# Mutations in a minibinder against a DUF86 domain-containing protein

An arginine, set between a patch of leucines and a scattering of glutamates, marked the helical site examined on this bacterial DUF86 domain-containing protein. All structures and binding outcomes below were predicted by computer, not measured.

Target sequence: MVPLGIDREKIALQLERLEEYLKELEDIKERFKKGEEDKALLPAVERLLQITTEECLNIGSHLIAGLGLKRADTYKEVFVRLKDAGIISGKLGTVMEEFASFRNRLVHLYYEVSRKEIISKLEETGFLREFAQQILAYLEKNQT

Starting 64-residue binder: MDKFLIRFARIIIFFFSSPEANPEVVASFLKKLIESLEKSPNDGLKEYLRELRKILRKILKKQQ

Folding the sequences together gives this model.
Amino acid sequence: MVPLGIDREKIALQLERLEEYLKELEDIKERFKKGEEDKALLPAVERLLQITTEECLNIGSHLIAGLGLKRADTYKEVFVRLKDAGIISGKLGTVMEEFASFRNRLVHLYYEVSRKEIISKLEETGFLREFAQQILAYLEKNQT
Amino acid sequence: MDKFLIRFARIIIFFFSSPEANPEVVASFLKKLIESLEKSPNDGLKEYLRELRKILRKILKKQQ
């Protein structure tokens, strides 16, 4: 099911955590569409966006190490390496780099992240599902 | 029974329940997974196999 350098149990756990976080994000996204926007939910959205992006980074780092790809020294470089290796598409790689930048701003520049930016990024979480799809497709194609 | 295959089938059903970026690769992936699960039949897999076949049929229909 997976390439030889990839830990089966670890990658499954990482994907299950991503699933859990995406379920929560998508639930809040649906509530906002129904007009149930509540500013008390924004800290939860911020937290979920941060940890969901971090899980994507963990998956990417796992593949980089397990496949022997060039080391990434920054979060954005993780997705650059995946893109250059053909594991994810160029468009998805660019979007994931933007998620990494956004995560860094949440952690280091918290007061500069507006409510509008958080909601805008919540609208883009479909790309996080696509990331998992492309990772899974790659793992199947390159299994040993 | 292989718990790992059931675990991955569930993960795949969740992530592939919405639009796909590369349907040809996804179809090849699902075909191989379904064949593997059919070779090791388990009553607990019946509903997962039904869902995986449903997803595969939707993808193959779009390719035409």
């Amino acid at each position: 099911m997976v390439p030889l350098g990839i830990d089966r149990e670890k990658i499954a756990l990482q994907l299950e955590r991503l699933e859990e976080y995406l379920k929560e994000l998508e639930d809040i996204k649906e509530r906002f569409k129904k007009g149930e926007e509540d500013k008390a939910l924004l800290p939860a959205v911020e937290r979920l966006l941060q940890i969901t992006t971090e899980e994507c980074l963990n998956i990417g780092s796992h593949l980089i190490a397990g496949l022997g790809l060039k080391r990434a020294d920054t979060y954005k470089e993780v997705f650059v390496r995946l893109k250059d290796a053909g594991i994810i598409s160029g468009k998805l790689g660019t979007v994931m780099e933007e998620f990494a930048s956004f995560r860094n701003r949440l952690v280091h520049l918290y007061y500069e992240v507006s409510r509008k930016e958080i909601i805008s990024k919540l609208e883009e979480t479909g790309f996080l599902r696509e990331f998992a799809q492309q990772i899974l497709a790659y793992l199947e194609k390159n299994q040993t | 029974m292989d718990k790992f295959l059931i675990r991955f089938a569930r993960i795949i059903i969740f992530f592939f329940s919405s639009p796909e970026a590369n349907p040809e690769v996804v179809a090849s992936f699902l075909k191989k997974l379904i064949e593997s699960l059919e070779k090791s039949p388990n009553d607990g897999l019946k509903e997962y196999l039904r869902e995986l076949r449903k997803i595969l049929r939707k993808i193959l229909k779009k390719q035409q």

That arginine was target R129. The binder's first helix lay alongside it, presenting I11, F14 and F15 to a surface that included target L15, L22 and L136, while binder R7 and R10 paired with glutamates. Each mutant was built on the running best and compared with it.

## 1. A21->G and V25->L

Binder A21, in a loop, grazed target Q133; V25, in helix 2, made no lasting contact. With both mutations introduced, predicted binding improved, and this mutant became the running best. G21 merely brushed target E130 and L25 stayed clear, but binder S18 gained a backbone hydrogen bond to target Q133. The loop may have settled more favorably, though neither mutation could be credited alone.

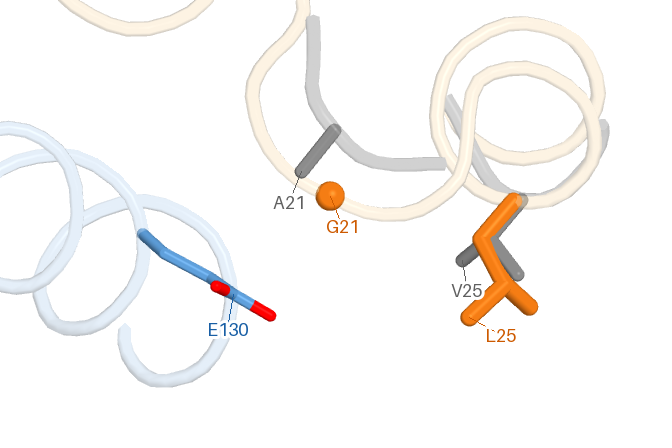
A21->G and V25->L near target E130, with the old binder laid onto the new pose; old side chains are gray, new ones orange and target residues blue. The close-ups each come from a single predicted structure, whose polar contacts are dashed; the discussion ignores those that don't recur across predictions.

## 2. I11->N and F15->L

Binder I11 rested on target A12, L15, E16 and L136, while F15 nestled among target L15, L18, E19, L22, A132 and L136. The pair sharply weakened predicted binding and was dropped. No reliable pose emerged. Making one hydrophobic residue polar and shrinking another plausibly undermined the center of the interface.

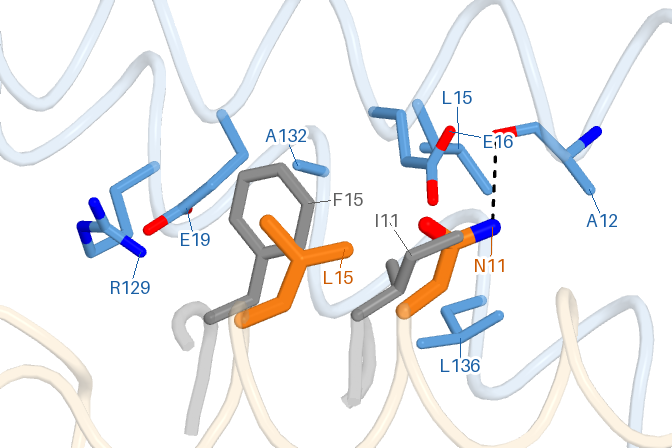
I11->N and F15->L with target A12, L15, E16, E19, R129, A132 and L136.

## 3. M1->W and F14->H

The binder's M1 hardly touched the target's M1, while helix 1 residue F14 lay against target E19, L22, K23 and R129. This mutant was predicted to be strongly affinity-lowering and was discarded. W1 reached target L139, E140 and Q143; H14 kept only E19 and the backbone hydrogen bond to R129. Either a displaced N-terminus or the lost packing could have been responsible.

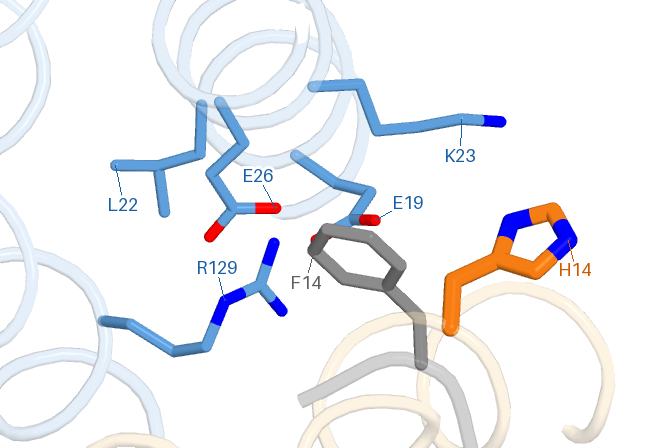
F14->H with target E19, L22, K23, E26 and R129.

## 4. F14->H

Here binder F14, which spanned target E19, L22, K23 and R129, was mutated alone. The prediction was a probably neutral change, and F14 was retained. H14 again lost packing, perhaps offset by a new salt bridge from binder E20 to target K29. This implicated M1->W, alone or in combination, in the previous loss.

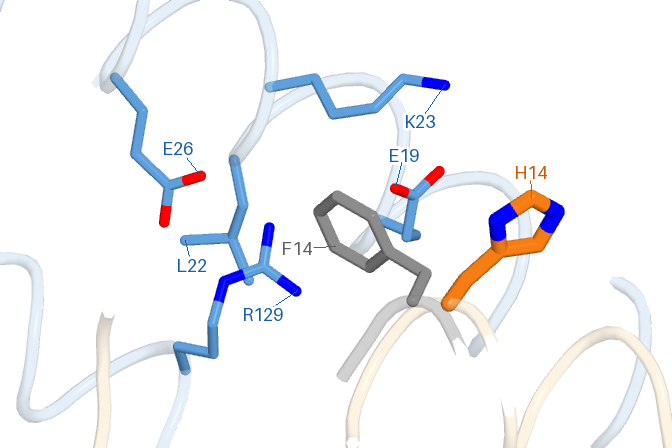
The single mutation F14->H beside target E19, L22, K23 and R129.

## 5. F14->Y and L33->H

Binder F14 covered target E19, L22, K23 and R129, whereas L33, in helix 2, had no persistent partner. When both mutations were applied, predicted binding stayed essentially flat, so neither was kept. Y14 preserved the packing and added hydrogen bonds to target E26 and R129, and H33 hydrogen-bonded to target E140. Such bonds may only have replaced those made to water.

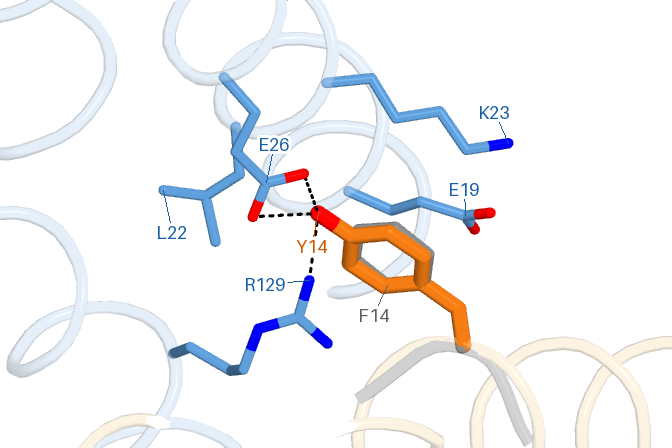
F14->Y with target E19, L22, K23, E26 and R129.

## 6. R7->L and F15->K

Binder R7, in helix 1, formed salt bridges with target E9 and E16, and F15 occupied the leucine patch. With these mutations installed, the mutant was modelled as an inferior binder and was set aside. It docked differently, with L7 on target E19 and A132 and K15 paired with target E16. The cost of burying a lysine among leucines, together with the lost arginine, could explain the move.

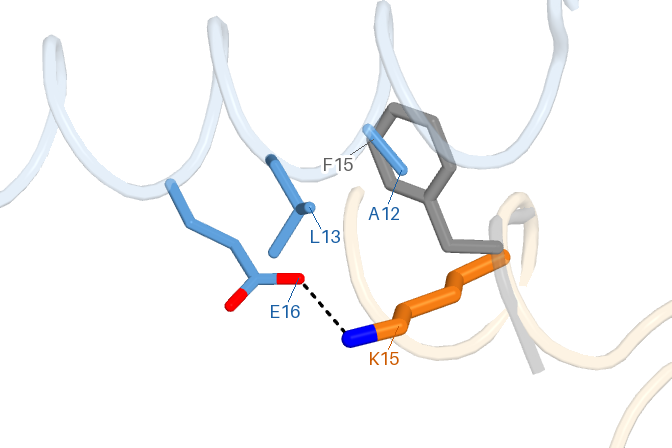
F15->K with target A12, L13 and E16, the old binder laid onto the new pose.

## 7. E20->Y

Binder E20, in the loop between helices 1 and 2, leaned on target G126 and R129. Introducing tyrosine weakened predicted binding, and E20 stayed. Y20 hydrogen-bonded to target K29 and, by a backbone bond, to Q133, but left R129; binder F15 and S18 each lost a backbone hydrogen bond. The bulky ring probably disturbed the loop's seating.

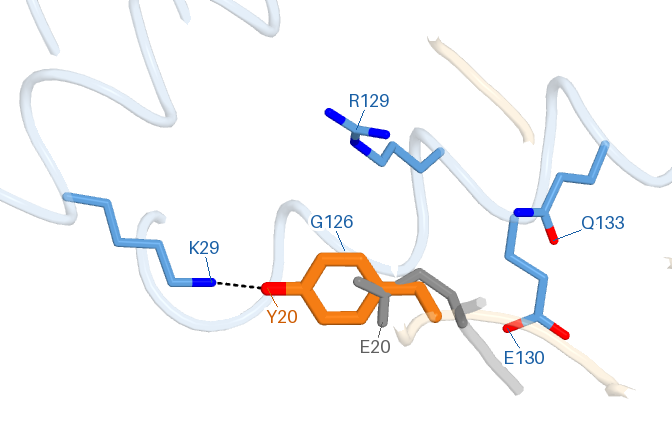
E20->Y with target K29, G126, R129, E130 and Q133.

## 8. S36->Y

Binder S36, in helix 2, had no regular contact with the target. The mutation left predicted binding about as it was and was not adopted. Y36 found no partner either, suggesting that the position lay outside the interface, although binder K32 gained a salt bridge to target E140.

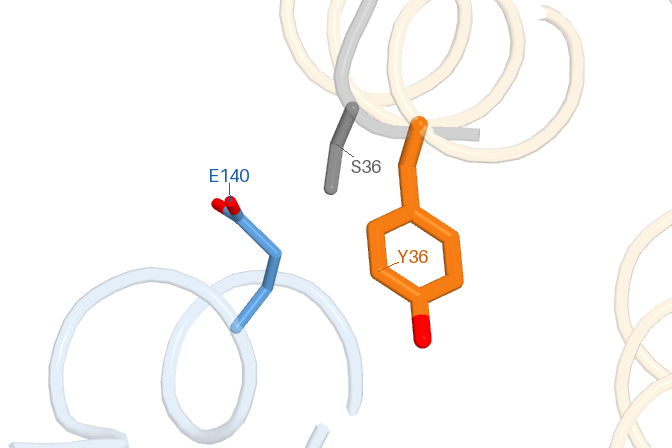
S36->Y with target E140.

## 9. F4->Y and E20->S

Binder F4, early in helix 1, sat on target R8 and A12, and E20 on target G126 and R129. The mutant was predicted to be affinity-preserving and did not replace the running best. Y4 packed against target R8 and E9, hydrogen-bonding to the latter, while S20 hydrogen-bonded to target Q133. Both positions seemed to accept a hydroxyl, unless opposing effects cancelled.

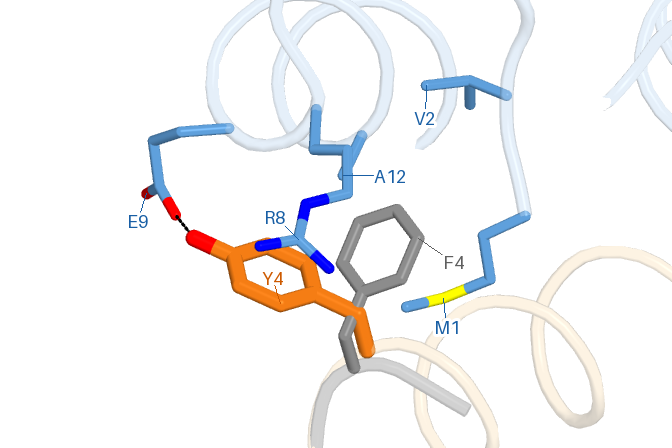
F4->Y with target M1, V2, R8, E9 and A12.

## 10. S18->N and E20->Q

Both binder loop residues touched target R129, with S18 also making a backbone hydrogen bond to Q133 and E20 touching G126. The computed verdict was a probably neutral change, and the pair was not retained. The amides preserved these contacts, and Q20 also reached target E130 and Q133. A negative charge at binder position 20 thus appeared dispensable.

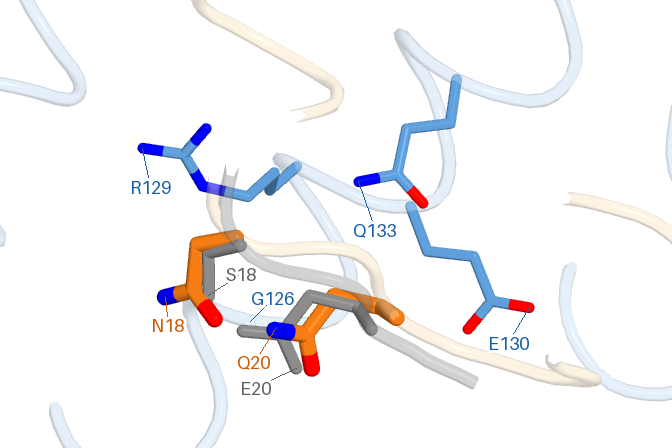
S18->N and E20->Q with target G126, R129, E130 and Q133.

## 11. R10->I and F14->Y

Binder R10, in helix 1, formed salt bridges with target E16 and E19, next to where F14 packed on E19, L22, K23 and R129. Once both mutations were applied, predicted binding fell steeply, and they were discarded. The model found no dependable pose. Since Y14 had been tolerated in mutant 5, removing the charge that matched the glutamates was the likelier cause.

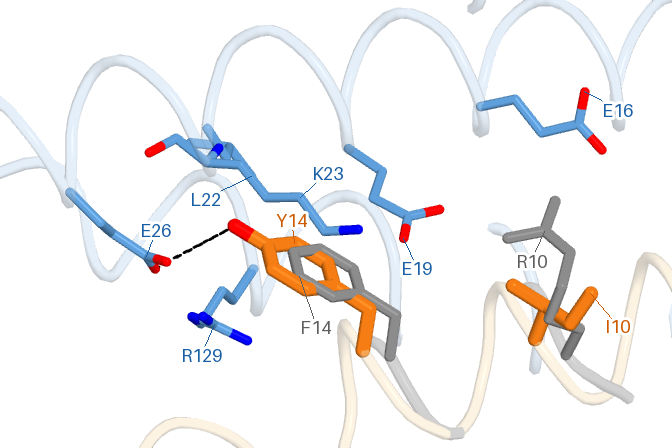
R10->I and F14->Y with target E16, E19, L22, K23, E26 and R129.

## 12. I11->F and I12->L

Binder I11 fitted against target A12, L15, E16 and L136, and its neighbor I12 against L136. With both replaced, the mutant was predicted to be a far inferior binder and was abandoned. Its placement on the target was uncertain. Both mutations preserved hydrophobicity, so shape probably mattered; a ring at position 11 may have been too large, although it was not tested alone.

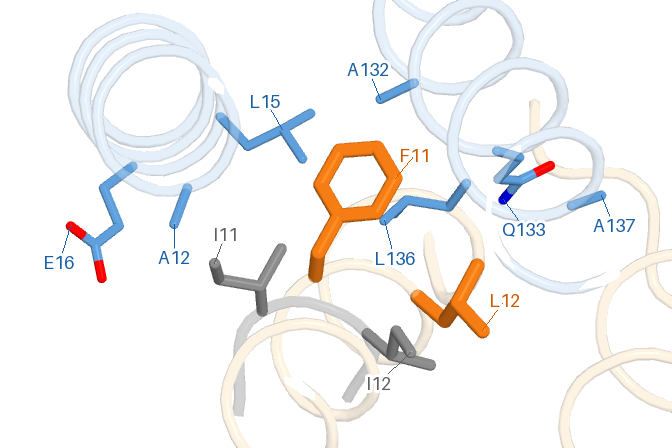
I11->F and I12->L laid onto the earlier design's pose, with target A12, L15, E16, A132, Q133, L136 and A137.

## 13. F15->L

Binder F15 filled the space among target L15, L18, E19, L22, A132 and L136. Introducing leucine alone greatly weakened predicted binding, so F15 was kept. No convincing pose remained, suggesting that a smaller aliphatic side chain could not fill the pocket. This mutation was by itself enough to account for mutant 2, leaving the effect of I11->N unresolved.

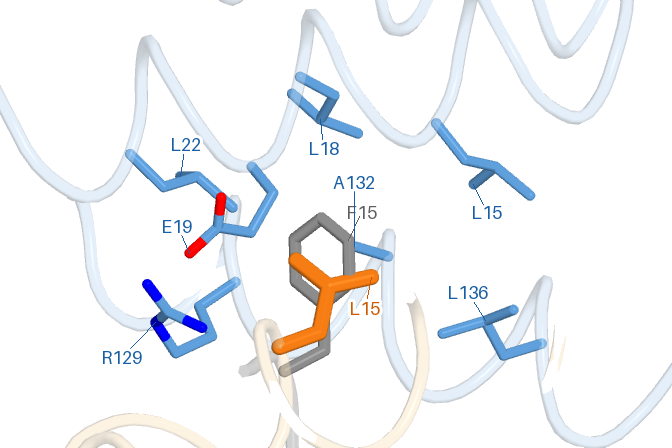
F15->L with target L15, L18, E19, L22, R129, A132 and L136.

## 14. E20->M

Binder E20 lay against target G126 and R129. Methionine reduced predicted binding and was not carried forward. M20 left both partners for target Q133. With tyrosine also unfavorable, and serine and glutamine tolerated in double mutants, this loop position appeared to prefer polar side chains to large hydrophobic ones.

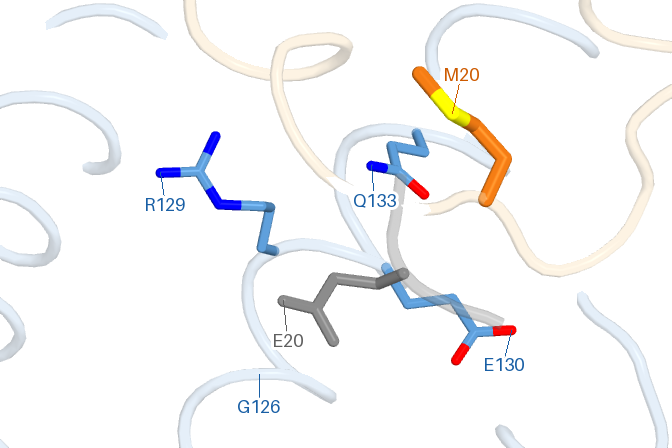
E20->M with target G126, R129, E130 and Q133.

## 15. K32->S

Binder K32, in helix 2, made no sustained contact with the target. The mutation was predicted to be affinity-enhancing, and the mutant became the running best. S32 only skimmed target E140, so the contacts did not explain the gain.

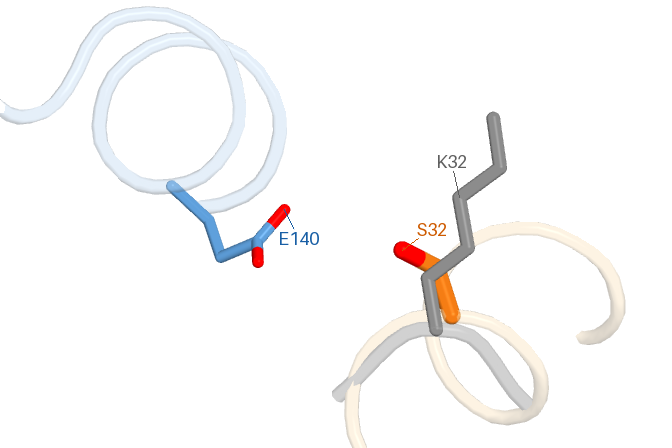
K32->S with target E140.

## 16. F4->W

In the running best, binder F4 packed against target R8. Tryptophan was computed to be a probably neutral change and was not taken up. W4 kept R8 and added the target's M1, but extra aromatic surface apparently offered little at this edge of the site.

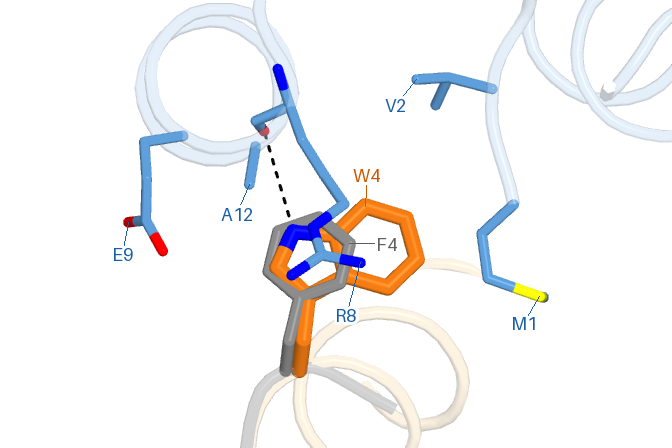
F4->W with target M1, V2, R8, E9 and A12.

## 17. F4->T and P19->D

Binder F4 rested on target R8, and loop residue P19 grazed target Q133. When both mutations were applied, predicted binding went up, and this mutant became the running best. T4 touched target R8 and E9, while D19 had no steady partner. Binder D2 gained a salt bridge to target R8, and binder N22 a hydrogen bond to target E130. Binder E20 lost its pairing with target R129 but escaped the like charge of target E26. The benefit may therefore have been indirect, and could not be assigned to either mutation.

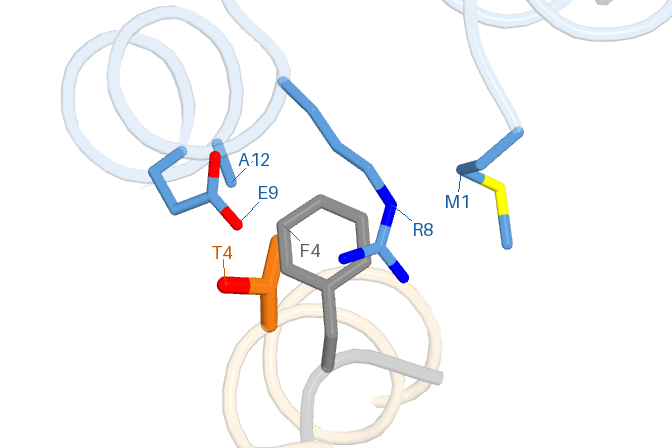
F4->T with target M1, R8, E9 and A12.

## What the predictions favored

The best design overall carried F4->T, P19->D, A21->G, V25->L and K32->S. Its interface was modelled with confidence, and its predicted binding far exceeded that of the starting design.

Final binder: MDKTLIRFARIIIFFFSSDEGNPELVASFLKSLIESLEKSPNDGLKEYLRELRKILRKILKKQQ

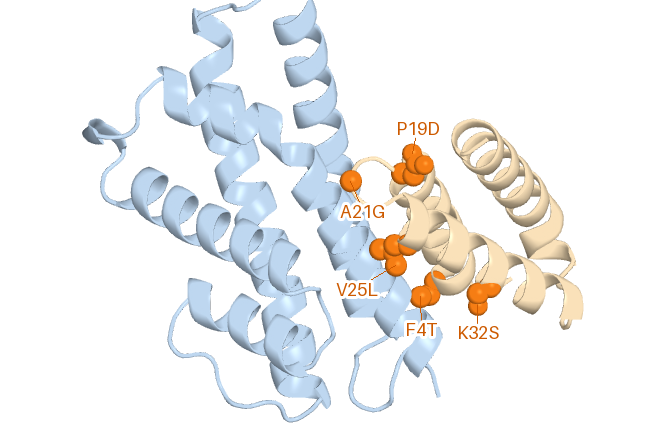
The final complex, with the target pale blue, the binder pale orange and side chains that differ from the start shown as orange spheres.

The predictions favored a hydrophobic face on binder helix 1, centered on F15 in the pocket formed by target L15, L18, L22, A132 and L136. Binder F8, I11, I12 and F16 extended that face, and R7 and R10 supplied positive charge for target E16 and E19. Only F15 was shown to be critical by a single mutation; the evidence for positions 7, 10, 11 and 12 came from pairs.

The margins were more permissive. Binder position 14 accepted histidine or tyrosine, position 4 did not require a ring, and position 20 suited polar residues. All retained mutations lay outside the core, leaving room for polar contacts with target R8, E130 and Q133. The predictions argued against shrinking or charging F15, reshaping I11 and I12 together, removing the arginines, placing large hydrophobic residues at position 20 and, less certainly, putting tryptophan at the binder's N-terminus.